# Fitting an antibody to a HicA family toxin

A surface that mixes exposed rings with charged side chains and bare backbone poses an awkward chemical problem. A binder has to cover the nonpolar parts while offering a partner to each polar group it takes away from water. The target here was a type II toxin-antitoxin system HicA family toxin from a Chloroflexota bacterium, and the binder was an antibody Fv.

Target sequence: MDQPIRYRALLELVPHYGVFEDPRRGKGSERLWIRQLPDGSKRSIPVTCHHTGDVVGVGLVKAIRRRLLLTEKDGVPDEEFYARK

Starting antibody: VH: EVQLQESGPSLVKPSQTLSLTCSVTGDPRSRGYWSWIRKFPGNKLEYMGYINRRGSTKYHPSLKSRISITRDTSKNQHYLQLSSVTTEDTATYYCANGVPEYWGEGTLVTVSA VL: DIVLTQSPATLSVTPGDSVSLSCRASQSVEYYLHWYQQKSHESPRLLIKYAKFSESGIPSRFSGSGSGTDFTLSINSVETEDFGMYFCQQSEGFPLTFGGGTKLEIK

Modelled complex:
């Protein structure tokens, strides 16, 4: 079950899955998050920059997880995903 | 926790096909990529290739003509076949899962007349 | 193929020393660089993933740093159980490749 999460917490957990911001592609308040998969292919999603204390809503969390292949169906259980610091 | 165990012959003659089985136990969920890696004498590691959850494979270019990685998801097993082996294929063979995070115990395969 | 060059080939140290192991890539692998330990007669053990993130259960004396082409594995206060081989591995491009290894041995 997806849930809202603070932006700071999201920023701290996604690198554990190989998700990093592309430093060369951000424009204004939007940044491109990229995940390199083990087969060398890449998945990406644009993410609006937030203040670290902002809450990222369920809709955006779902989109990030689906686009970057971090859902339960992709082998990342909800309990594991949200337990990362 | 995922546990992986390789099985198969320890001695193979040149020109034969090396066949190994990887058995997965513990937490056998199909996550990411199942791969085969070998370690040559002298500590050189080679990533041989993988099979992913959709059954797609990718092989090291130097092995592409001789290698086959397959699976039987009902048995939680993955298989390596390497045809036309030579003494240069003597190595410890590992199956692995993830990036890889989990490695089998390894099995030494010697190719000798 | 992306070539990973590890140096030095051998590090001879006394328990309690702190050491750094180098891995250099022939082209940028961004953060897609991983570190493994392999002791005699054992399988490789993942220590650090994505340059700097410790795998669960790895002692805090192990840390990783770097990005792009230059990477370092640091071991703060080496213990007797740490002697063995250390390999870096990249996952930025296929085929996935390993460095030649650094042997950490007792002086």
């Amino acid at each position: 079950m997806d849930q809202p999460i603070r932006y700071r917490a999201l920023l701290e957990l996604v690198p554990h899955y190989g998700v990093f911001e592309d430093p060369r592609r951000g424009k204004g308040s939007e940044r491109l998050w990229i995940r390199q998969l083990p087969d060398g292919s890449k998945r990406s999603i644009p993410v609006t920059c937030h203040h670290t204390g902002d809450v990222v809503g369920v809709g955006l969390v779902k989109a990030i997880r689906r686009r970057l292949l971090l859902t339960e169906k992709d082998g990342v259980p909800d309990e594991e995903f949200y337990a990362r610091k | 926790e995922v546990q992986l165990q390789e099985s198969g012959p320890s001695l193979v003659k040149p020109s034969q096909t090396l066949s190994l089985t990887c058995s997965v136990t513990g937490d056998p969920r199909s996550r990411g990529y199942w791969s085969w890696i070998r370690k040559f004498p002298g500590n050189k590691l080679e990533y041989m290739g993988y099979i992913n959850r959709r059954g797609s494979t990718k092989y090291h270019p130097s092995l592409k003509s001789r290698i086959s990685i397959t699976r039987d998801t009902s048995k939680n097993q993955h298989y390596l076949q390497l045809s036309s082996v030579t003494t240069e294929d003597t190595a410890t063979y590992y199956c692995a899962n993830g990036v890889p995070e989990y490695w089998g115990e390894g099995t030494l395969v010697t190719v000798s007349a | 193929d992306i070539v990973l060059t590890q140096s030095p080939a051998t590090l001879s140290v006394t328990p309690g020393d702190s050491v750094s192991l180098s891995c250099r890539a022939s082209q940028s692998v961004e953060y897609y660089l991983h570190w493994y330990q392999q002791k005699s007669h054992e399988s490789p053990r993942l220590l650090i993933k994505y340059a700097k993130f410790s795998e669960s259960g790895i002692p805090s004396r192990f840390s990783g740093s770097g990005s792009g082409t230059d990477f370092t594995l640091s071991i703060n206060s080496v213990e007797t159980e740490d002697f063995g081989m250390y390999f870096c591995q990249q996952s930025e491009g296929f085929p996935l490749t390993f460095g030649g290894g650094t042997k950490l041995e007792i002086k």

Every structure and outcome below reflects how a computer model saw the interface, and none was measured at the bench. Numbering is sequential along each chain. Antibody residues are marked heavy or light, and unmarked residues belong to the target.

At the start, the heavy chain lay against the P38–D39 loop and reached K73. The light chain covered P15, H16 and Y17 in a helix, the neighboring G18 and F20, and Q36 and K42 on the strands. Each design was compared with the parent sequence, meaning the best one up to that point.

## The P38–D39 loop and the helix beside F20

The first design combined heavy R31P and heavy Y33M, and was predicted to be damaging. In CDR-H1, heavy Y33 had rested on P38 and D39 and hydrogen-bonded to D39, while heavy R31 had only grazed G75 and E80. The variant could not be placed reliably. Methionine lacks the hydroxyl and proline constrains the backbone, so either could have been responsible.

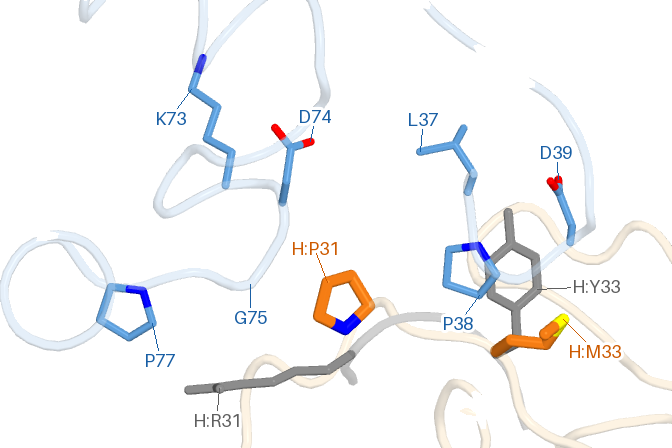
Heavy Y33M and R31P near target P38, D39 and G75, with old side chains gray, new ones orange and target residues blue. The close-ups each come from a single predicted structure, whose polar contacts are dashed; the text follows the consensus of the predictions, so the two can differ.

Light Y31H with light F53L was predicted to be advantageous and became the parent sequence. The histidine in CDR-L1 kept the tyrosine's contact with F20. The leucine in CDR-L2 stayed on P15 and H16 but no longer reached F20, and light E92 lost its salt bridge to K42. Smaller side chains may have fitted better around F20, though the contacts did not show why the pair helped.

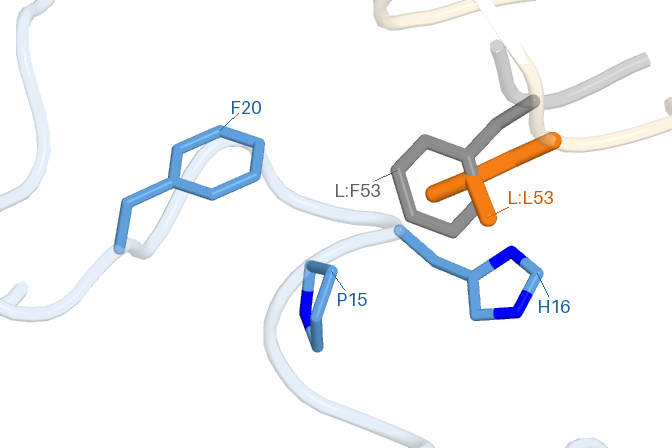
Light F53L beside target P15, H16 and F20.

Heavy V99D, in CDR-H3, was predicted to be tolerated, with no real change, and was not kept. The valine had no consistent contact in this parent sequence, and the aspartate only brushed P38. The position was probably exposed enough to accept a charge.

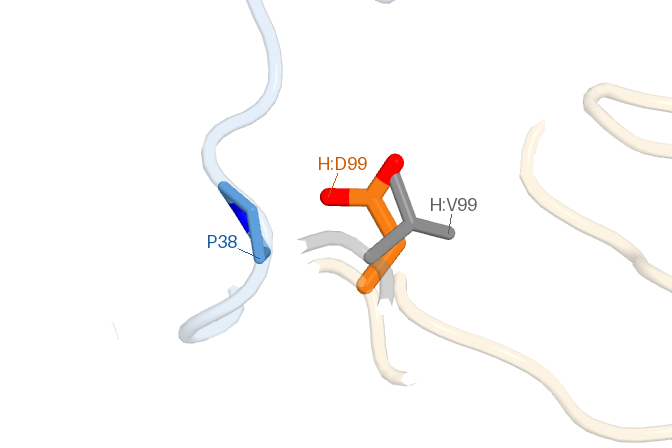
Heavy V99D near target P38.

A single change in CDR-H2, heavy Y50M, was predicted to be advantageous and was carried forward. The tyrosine had both leaned on D39 and hydrogen-bonded to it, whereas methionine kept only the packing. A flexible side chain may have followed the loop more comfortably than a rigid ring, enough to outweigh the lost bond.

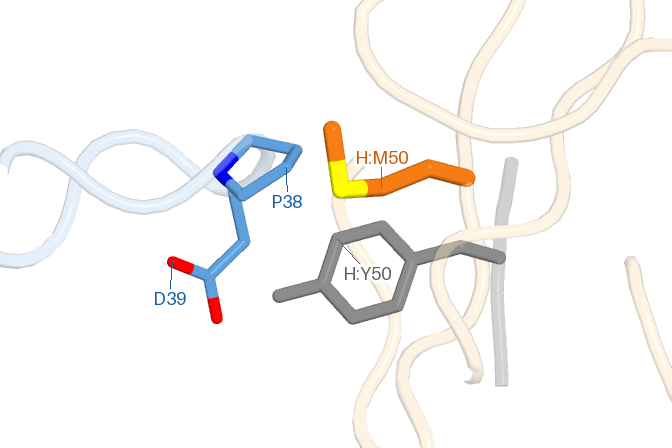
Heavy Y50M against target P38 and D39.

Light Y50K with light S54N was predicted to be severely damaging. In CDR-L2, light Y50 had spread across H16, Y17, G18 and F20, while light S54 had no regular partner. The variant had no trustworthy placement. Exchanging a broad ring for a thin, charged chain was the likelier cause, although the changes were not separated.

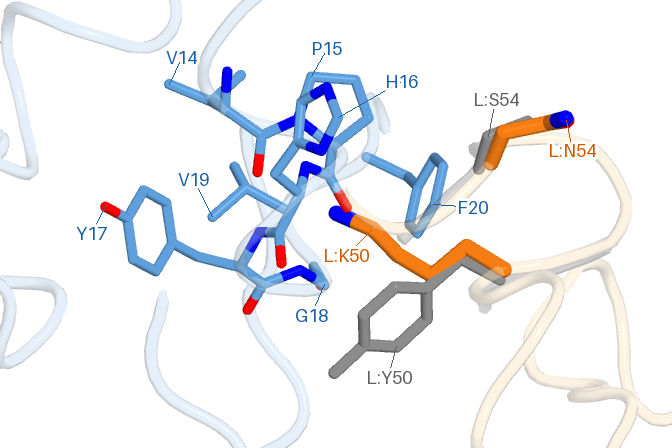
Light Y50K and S54N laid onto the earlier design's pose, near target H16, Y17, G18 and F20.

Heavy S30T with heavy N52K was predicted to be tolerated, leaving the parent sequence in place. The threonine lost the serine's faint contact with G75. In CDR-H2, the lysine turned a glancing approach to D39 into packing and a salt bridge. An exposed ion pair often repays little more than the cost of shedding water, which may explain the even result.

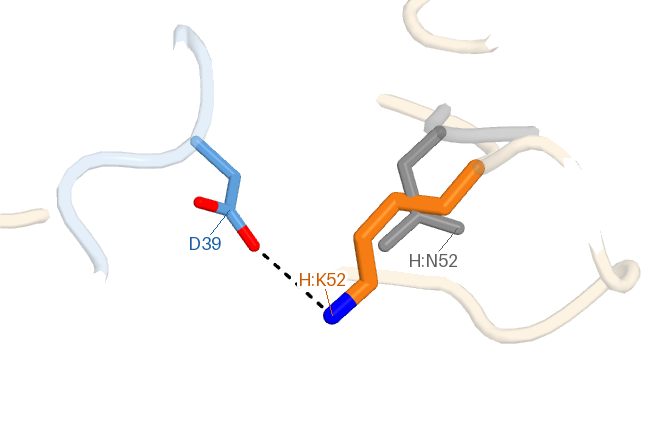
Heavy N52K beside target D39.

## The rims of the interface

The pairing of heavy R29K and light E30N was predicted to be advantageous, and both were retained. Heavy R29, in CDR-H1, had lain against P77, while the lysine just skimmed G75. Light position 30, in CDR-L1, had no lasting contact before or after, but nearby light Y32 gained a hydrogen bond to the Q36 backbone. The benefit may therefore have been indirect, through the seating of the loops.

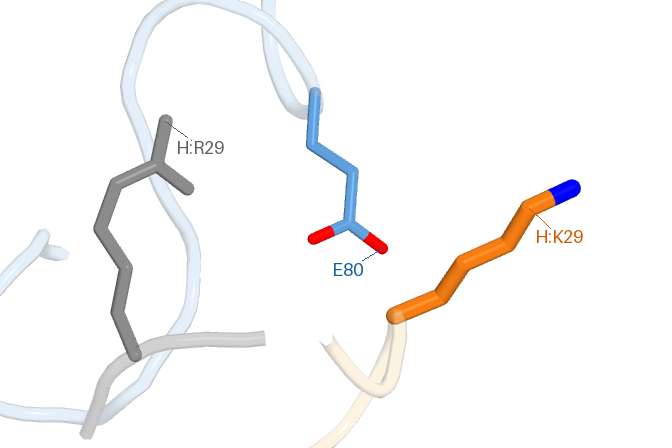
Heavy R29K near target E80, with the old binder laid onto the new pose.

Heavy G98Y with light L53Y was predicted to be strongly damaging. In CDR-H3, the new tyrosine pressed on P38, which glycine had scarcely reached. Light Y53 added F20 to its contacts with P15 and H16, and heavy R53 gained a salt bridge to D74. However, light Y32 lost its packing on G18 and its hydrogen bonds to the G18 and Q36 backbone. The added bulk plausibly shifted the antibody off those contacts.

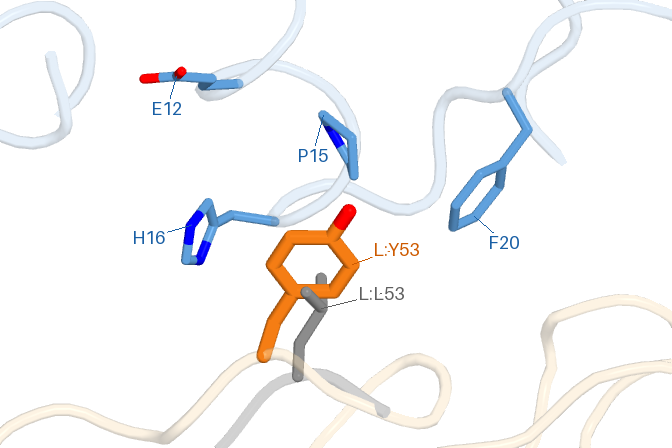
Light L53Y among target E12, P15, H16 and F20.

The combination of light Y32F and light L53I was predicted to be damaging. Without the hydroxyl, light F32 in CDR-L1 still met F20 and Q36, but lost its packing on G18 and the hydrogen bonds to the G18 and Q36 backbone. Isoleucine kept the leucine's contacts. Light E92 gained a hydrogen bond to Q36, while heavy K58 came off D39. The missing hydroxyl was the most evident explanation, though it was not tested alone.

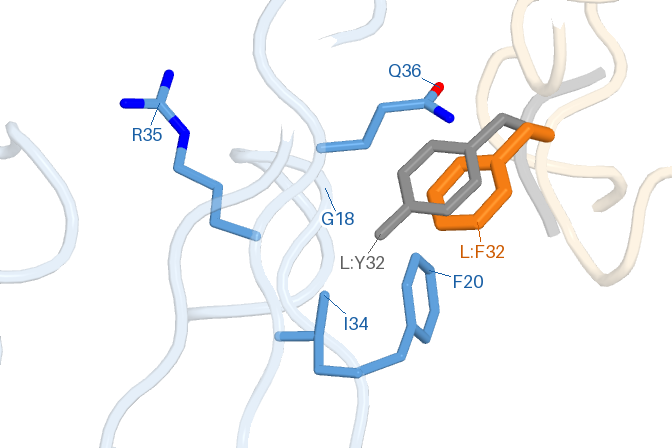
Light Y32F beside target G18, F20, I34 and Q36.

Heavy R31L with light L53M was predicted to be very damaging. Heavy position 31 lost its slight contact with G75, methionine remained on P15 and H16, and heavy K58 again left D39. These small shifts did not account for so large a penalty. Removing a positive charge near the acidic D74 and E80 may have contributed.

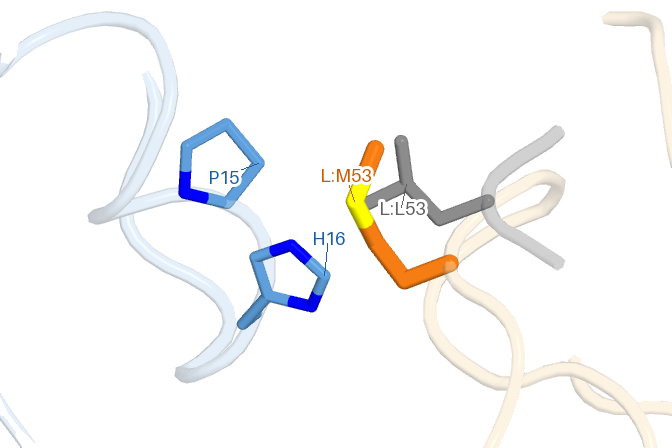
Light L53M against target P15 and H16.

## Around Q36 and D74

In CDR-L3, light S91H with light L96A was predicted to be advantageous, and the pair joined the parent sequence. The serine had only skirted Q36 and L37, but histidine packed against Q36 and P38 and hydrogen-bonded to the Q36 backbone. Alanine gave up the leucine's marginal contact with P38, perhaps making room for the ring, and heavy K58 lost its packing on D39. Imidazole seemed to suit a spot that offered both a surface to cover and backbone to pair with.

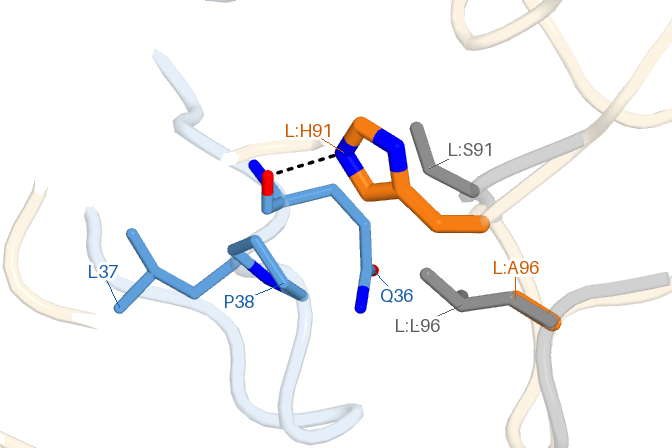
Light S91H and L96A near target Q36, L37 and P38.

Light S54R with the reversion light H91S was predicted to be damaging. Light position 54 stayed clear of the target. Light S91 bonded to Q36 through its own backbone but lost the ring's packing, and light Y32 lost its bond to the Q36 backbone. Heavy N52 gained a hydrogen bond to D39, evidently too little to compensate. Since light A96 was still present, the histidine probably mattered to the earlier gain.

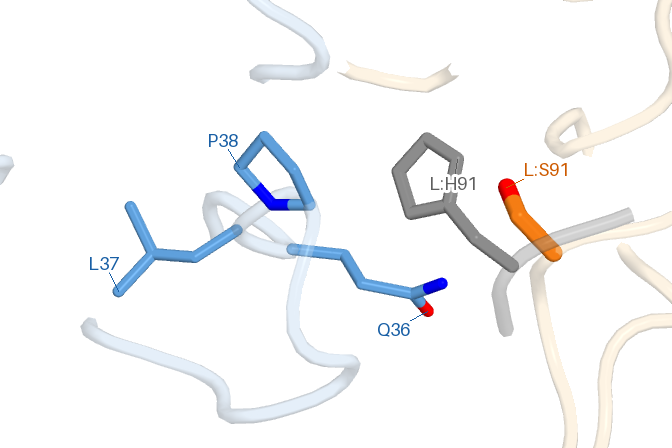
Light H91S near target Q36, L37 and P38.

Heavy G32R with heavy V99F was predicted to be tolerated, offering no advantage, and was set aside. Where glycine in CDR-H1 had hardly met D74, arginine packed on L69 and D74 and formed a salt bridge with the latter. Phenylalanine, like valine, only grazed P38. Heavy R53 now lay near the like charge of K73, which may have offset the new ion pair.

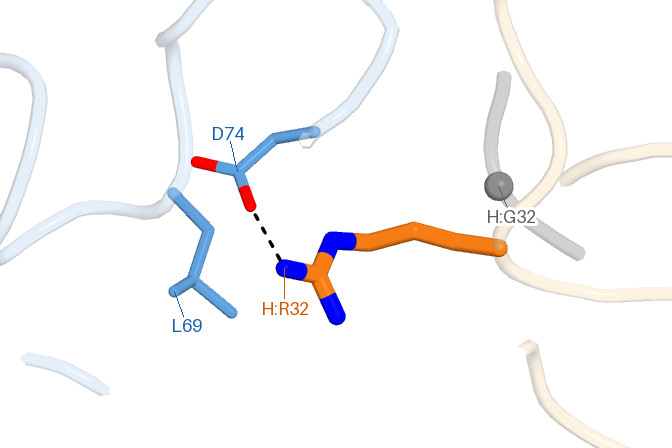
Heavy G32R beside target L69 and D74.

## From the H16–F20 face to the strand

Heavy G98I with light Y50I was predicted to be severely damaging. Light I50 kept G18 and F20 but lost H16 and Y17. Heavy I98 pushed against P38, heavy Y33 came away from L37, and heavy R53 gained a salt bridge to D74. As with heavy G98Y, a side chain replacing this glycine may have displaced its neighbors, but the lost tyrosine could also explain the result.

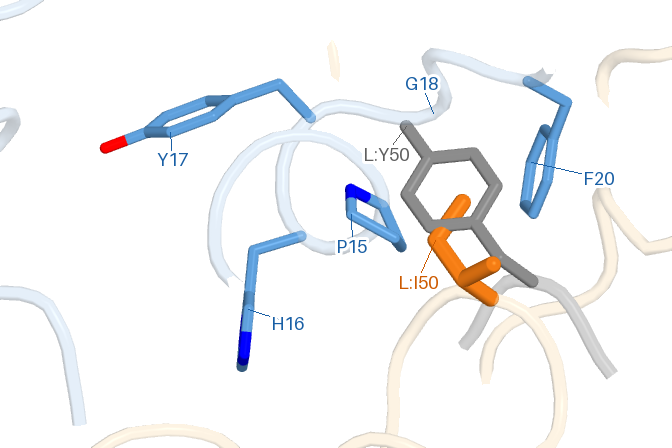
Light Y50I against target H16, Y17, G18 and F20.

On its own, light Y50L was predicted to be damaging. Leucine likewise covered G18 and F20 without reaching H16 or Y17, and light K49 lost its packing on H16. With no second change involved, this suggested that hydrophobicity was not enough and that the site needed the tyrosine's length and flat face.

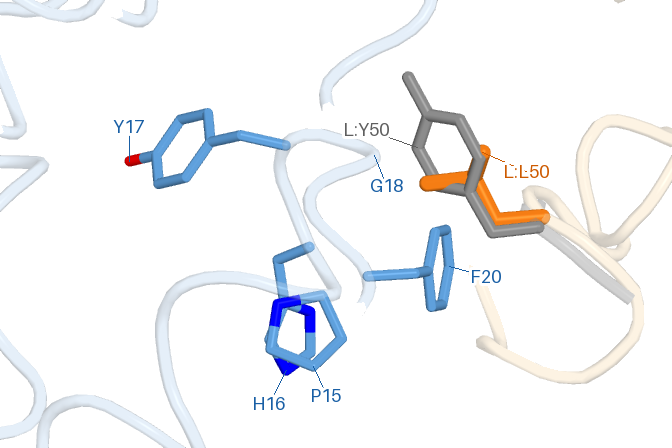
Light Y50L against target H16, Y17, G18 and F20.

Another single change, light H91N, was predicted to be damaging. Like serine, asparagine bonded to Q36 through its own backbone and did not pack on Q36 or P38. Light Y32 again lost its bond to the Q36 backbone, heavy N52 again bonded to D39, and light K49 lay near the like-charged R84. The histidine ring thus appeared both to fill space and to steady light Y32.

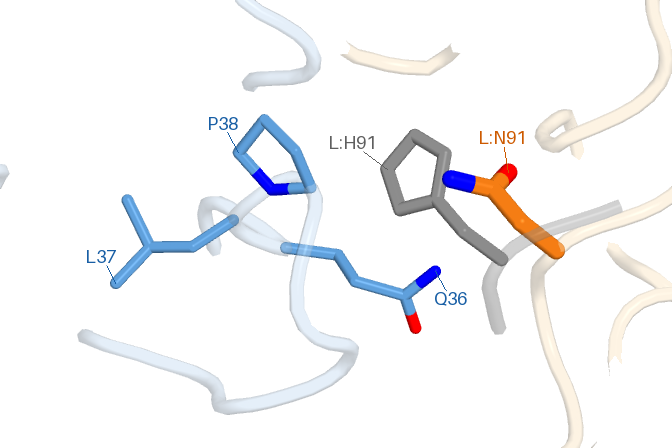
Light H91N near target Q36, L37 and P38.

For heavy S30E with light Y32W, the effect was predicted to be damaging. The glutamate merely brushed G75 and V76. Light Y32 had hydrogen-bonded to the backbone of G18, I34 and Q36, and tryptophan kept only the G18 bond, while packing on F20, I34 and Q36. Light H91 added a bond from its backbone to Q36, but heavy Y33 lost its packing on D39. Indole probably could not reproduce the hydroxyl's geometry, though the extra acid may also have cost something.

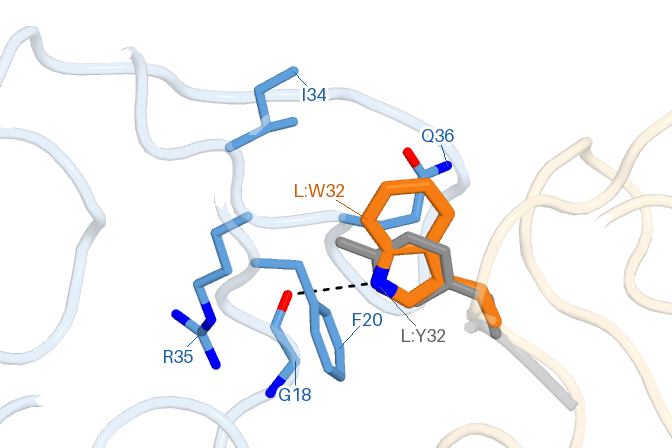
Light Y32W among target G18, F20, I34 and Q36.

Light Y32L with the framework change light K49S was predicted to be highly damaging. Leucine kept only the packing on Q36, losing G18, F20 and the backbone hydrogen bonds. Serine lost the lysine's packing on H16 and its bond to that residue's backbone. Light H91 also lost its packing and backbone partner at Q36, and light E92 its salt bridge to K42, suggesting that these contacts depended on one another.

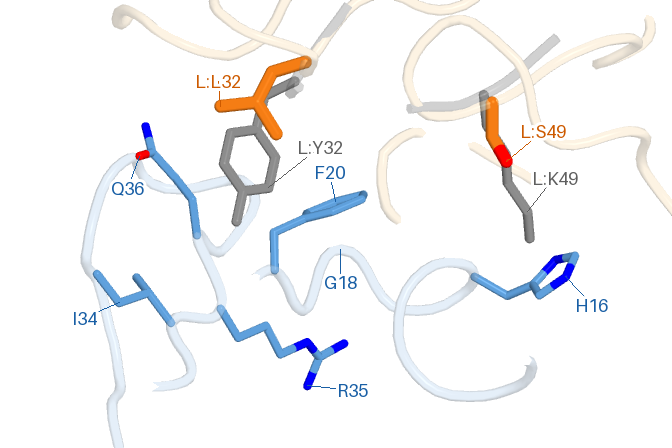
Light Y32L and K49S near target H16, G18, F20 and Q36.

## What the site asks of a binder

The best design was the one that introduced light S91H and L96A. It also carried heavy R29K and Y50M and light E30N, Y31H and F53L. It was predicted to be far better than the starting antibody, with a confidently modelled interface.

Final sequence: VH: EVQLQESGPSLVKPSQTLSLTCSVTGDPKSRGYWSWIRKFPGNKLEYMGMINRRGSTKYHPSLKSRISITRDTSKNQHYLQLSSVTTEDTATYYCANGVPEYWGEGTLVTVSA VL: DIVLTQSPATLSVTPGDSVSLSCRASQSVNHYLHWYQQKSHESPRLLIKYAKLSESGIPSRFSGSGSGTDFTLSINSVETEDFGMYFCQQHEGFPATFGGGTKLEIK

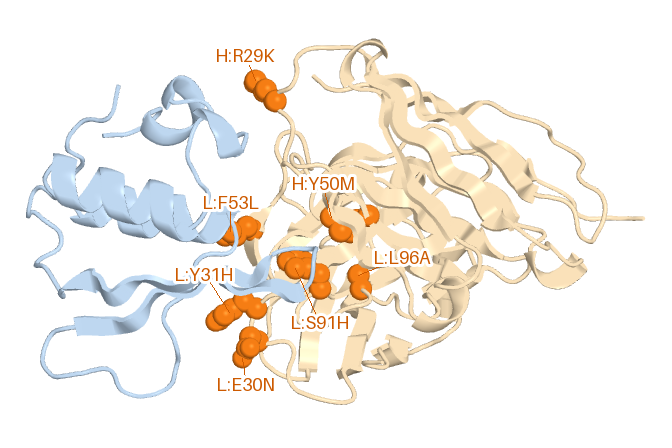
The whole final complex, with the target pale blue, the binder pale orange and side chains that differ from the start as orange spheres.

The predictions favored a light-chain core of rings: tyrosine at light 50 to span H16 through F20, tyrosine at light 32 to pair with the G18, I34 and Q36 backbone, and histidine at light 91 against Q36 and P38. Around this core, light H31 met F20, light L53 covered P15 and H16, light K49 held H16, and light E92 paired with K42.

On the heavy side, the predictions favored methionine over tyrosine at heavy 50, against D39. Heavy Y33 covered L37 through D39, and the basic heavy R31, R53 and K58 met E80, the K73 backbone and the D39 backbone, respectively. Heavy 99 appeared permissive.

The predictions argued against aliphatic replacements for the light-chain tyrosines at 32 and 50, and against small polar residues at light 91. Less certainly, because those changes came in pairs, they disfavored other aromatics at light 32, bulk at heavy G98 and loss of heavy R31. Designs that added salt bridges to D39 or D74 brought no predicted gain, so the modelled preference was for close-fitting rings that also satisfied the target's exposed backbone.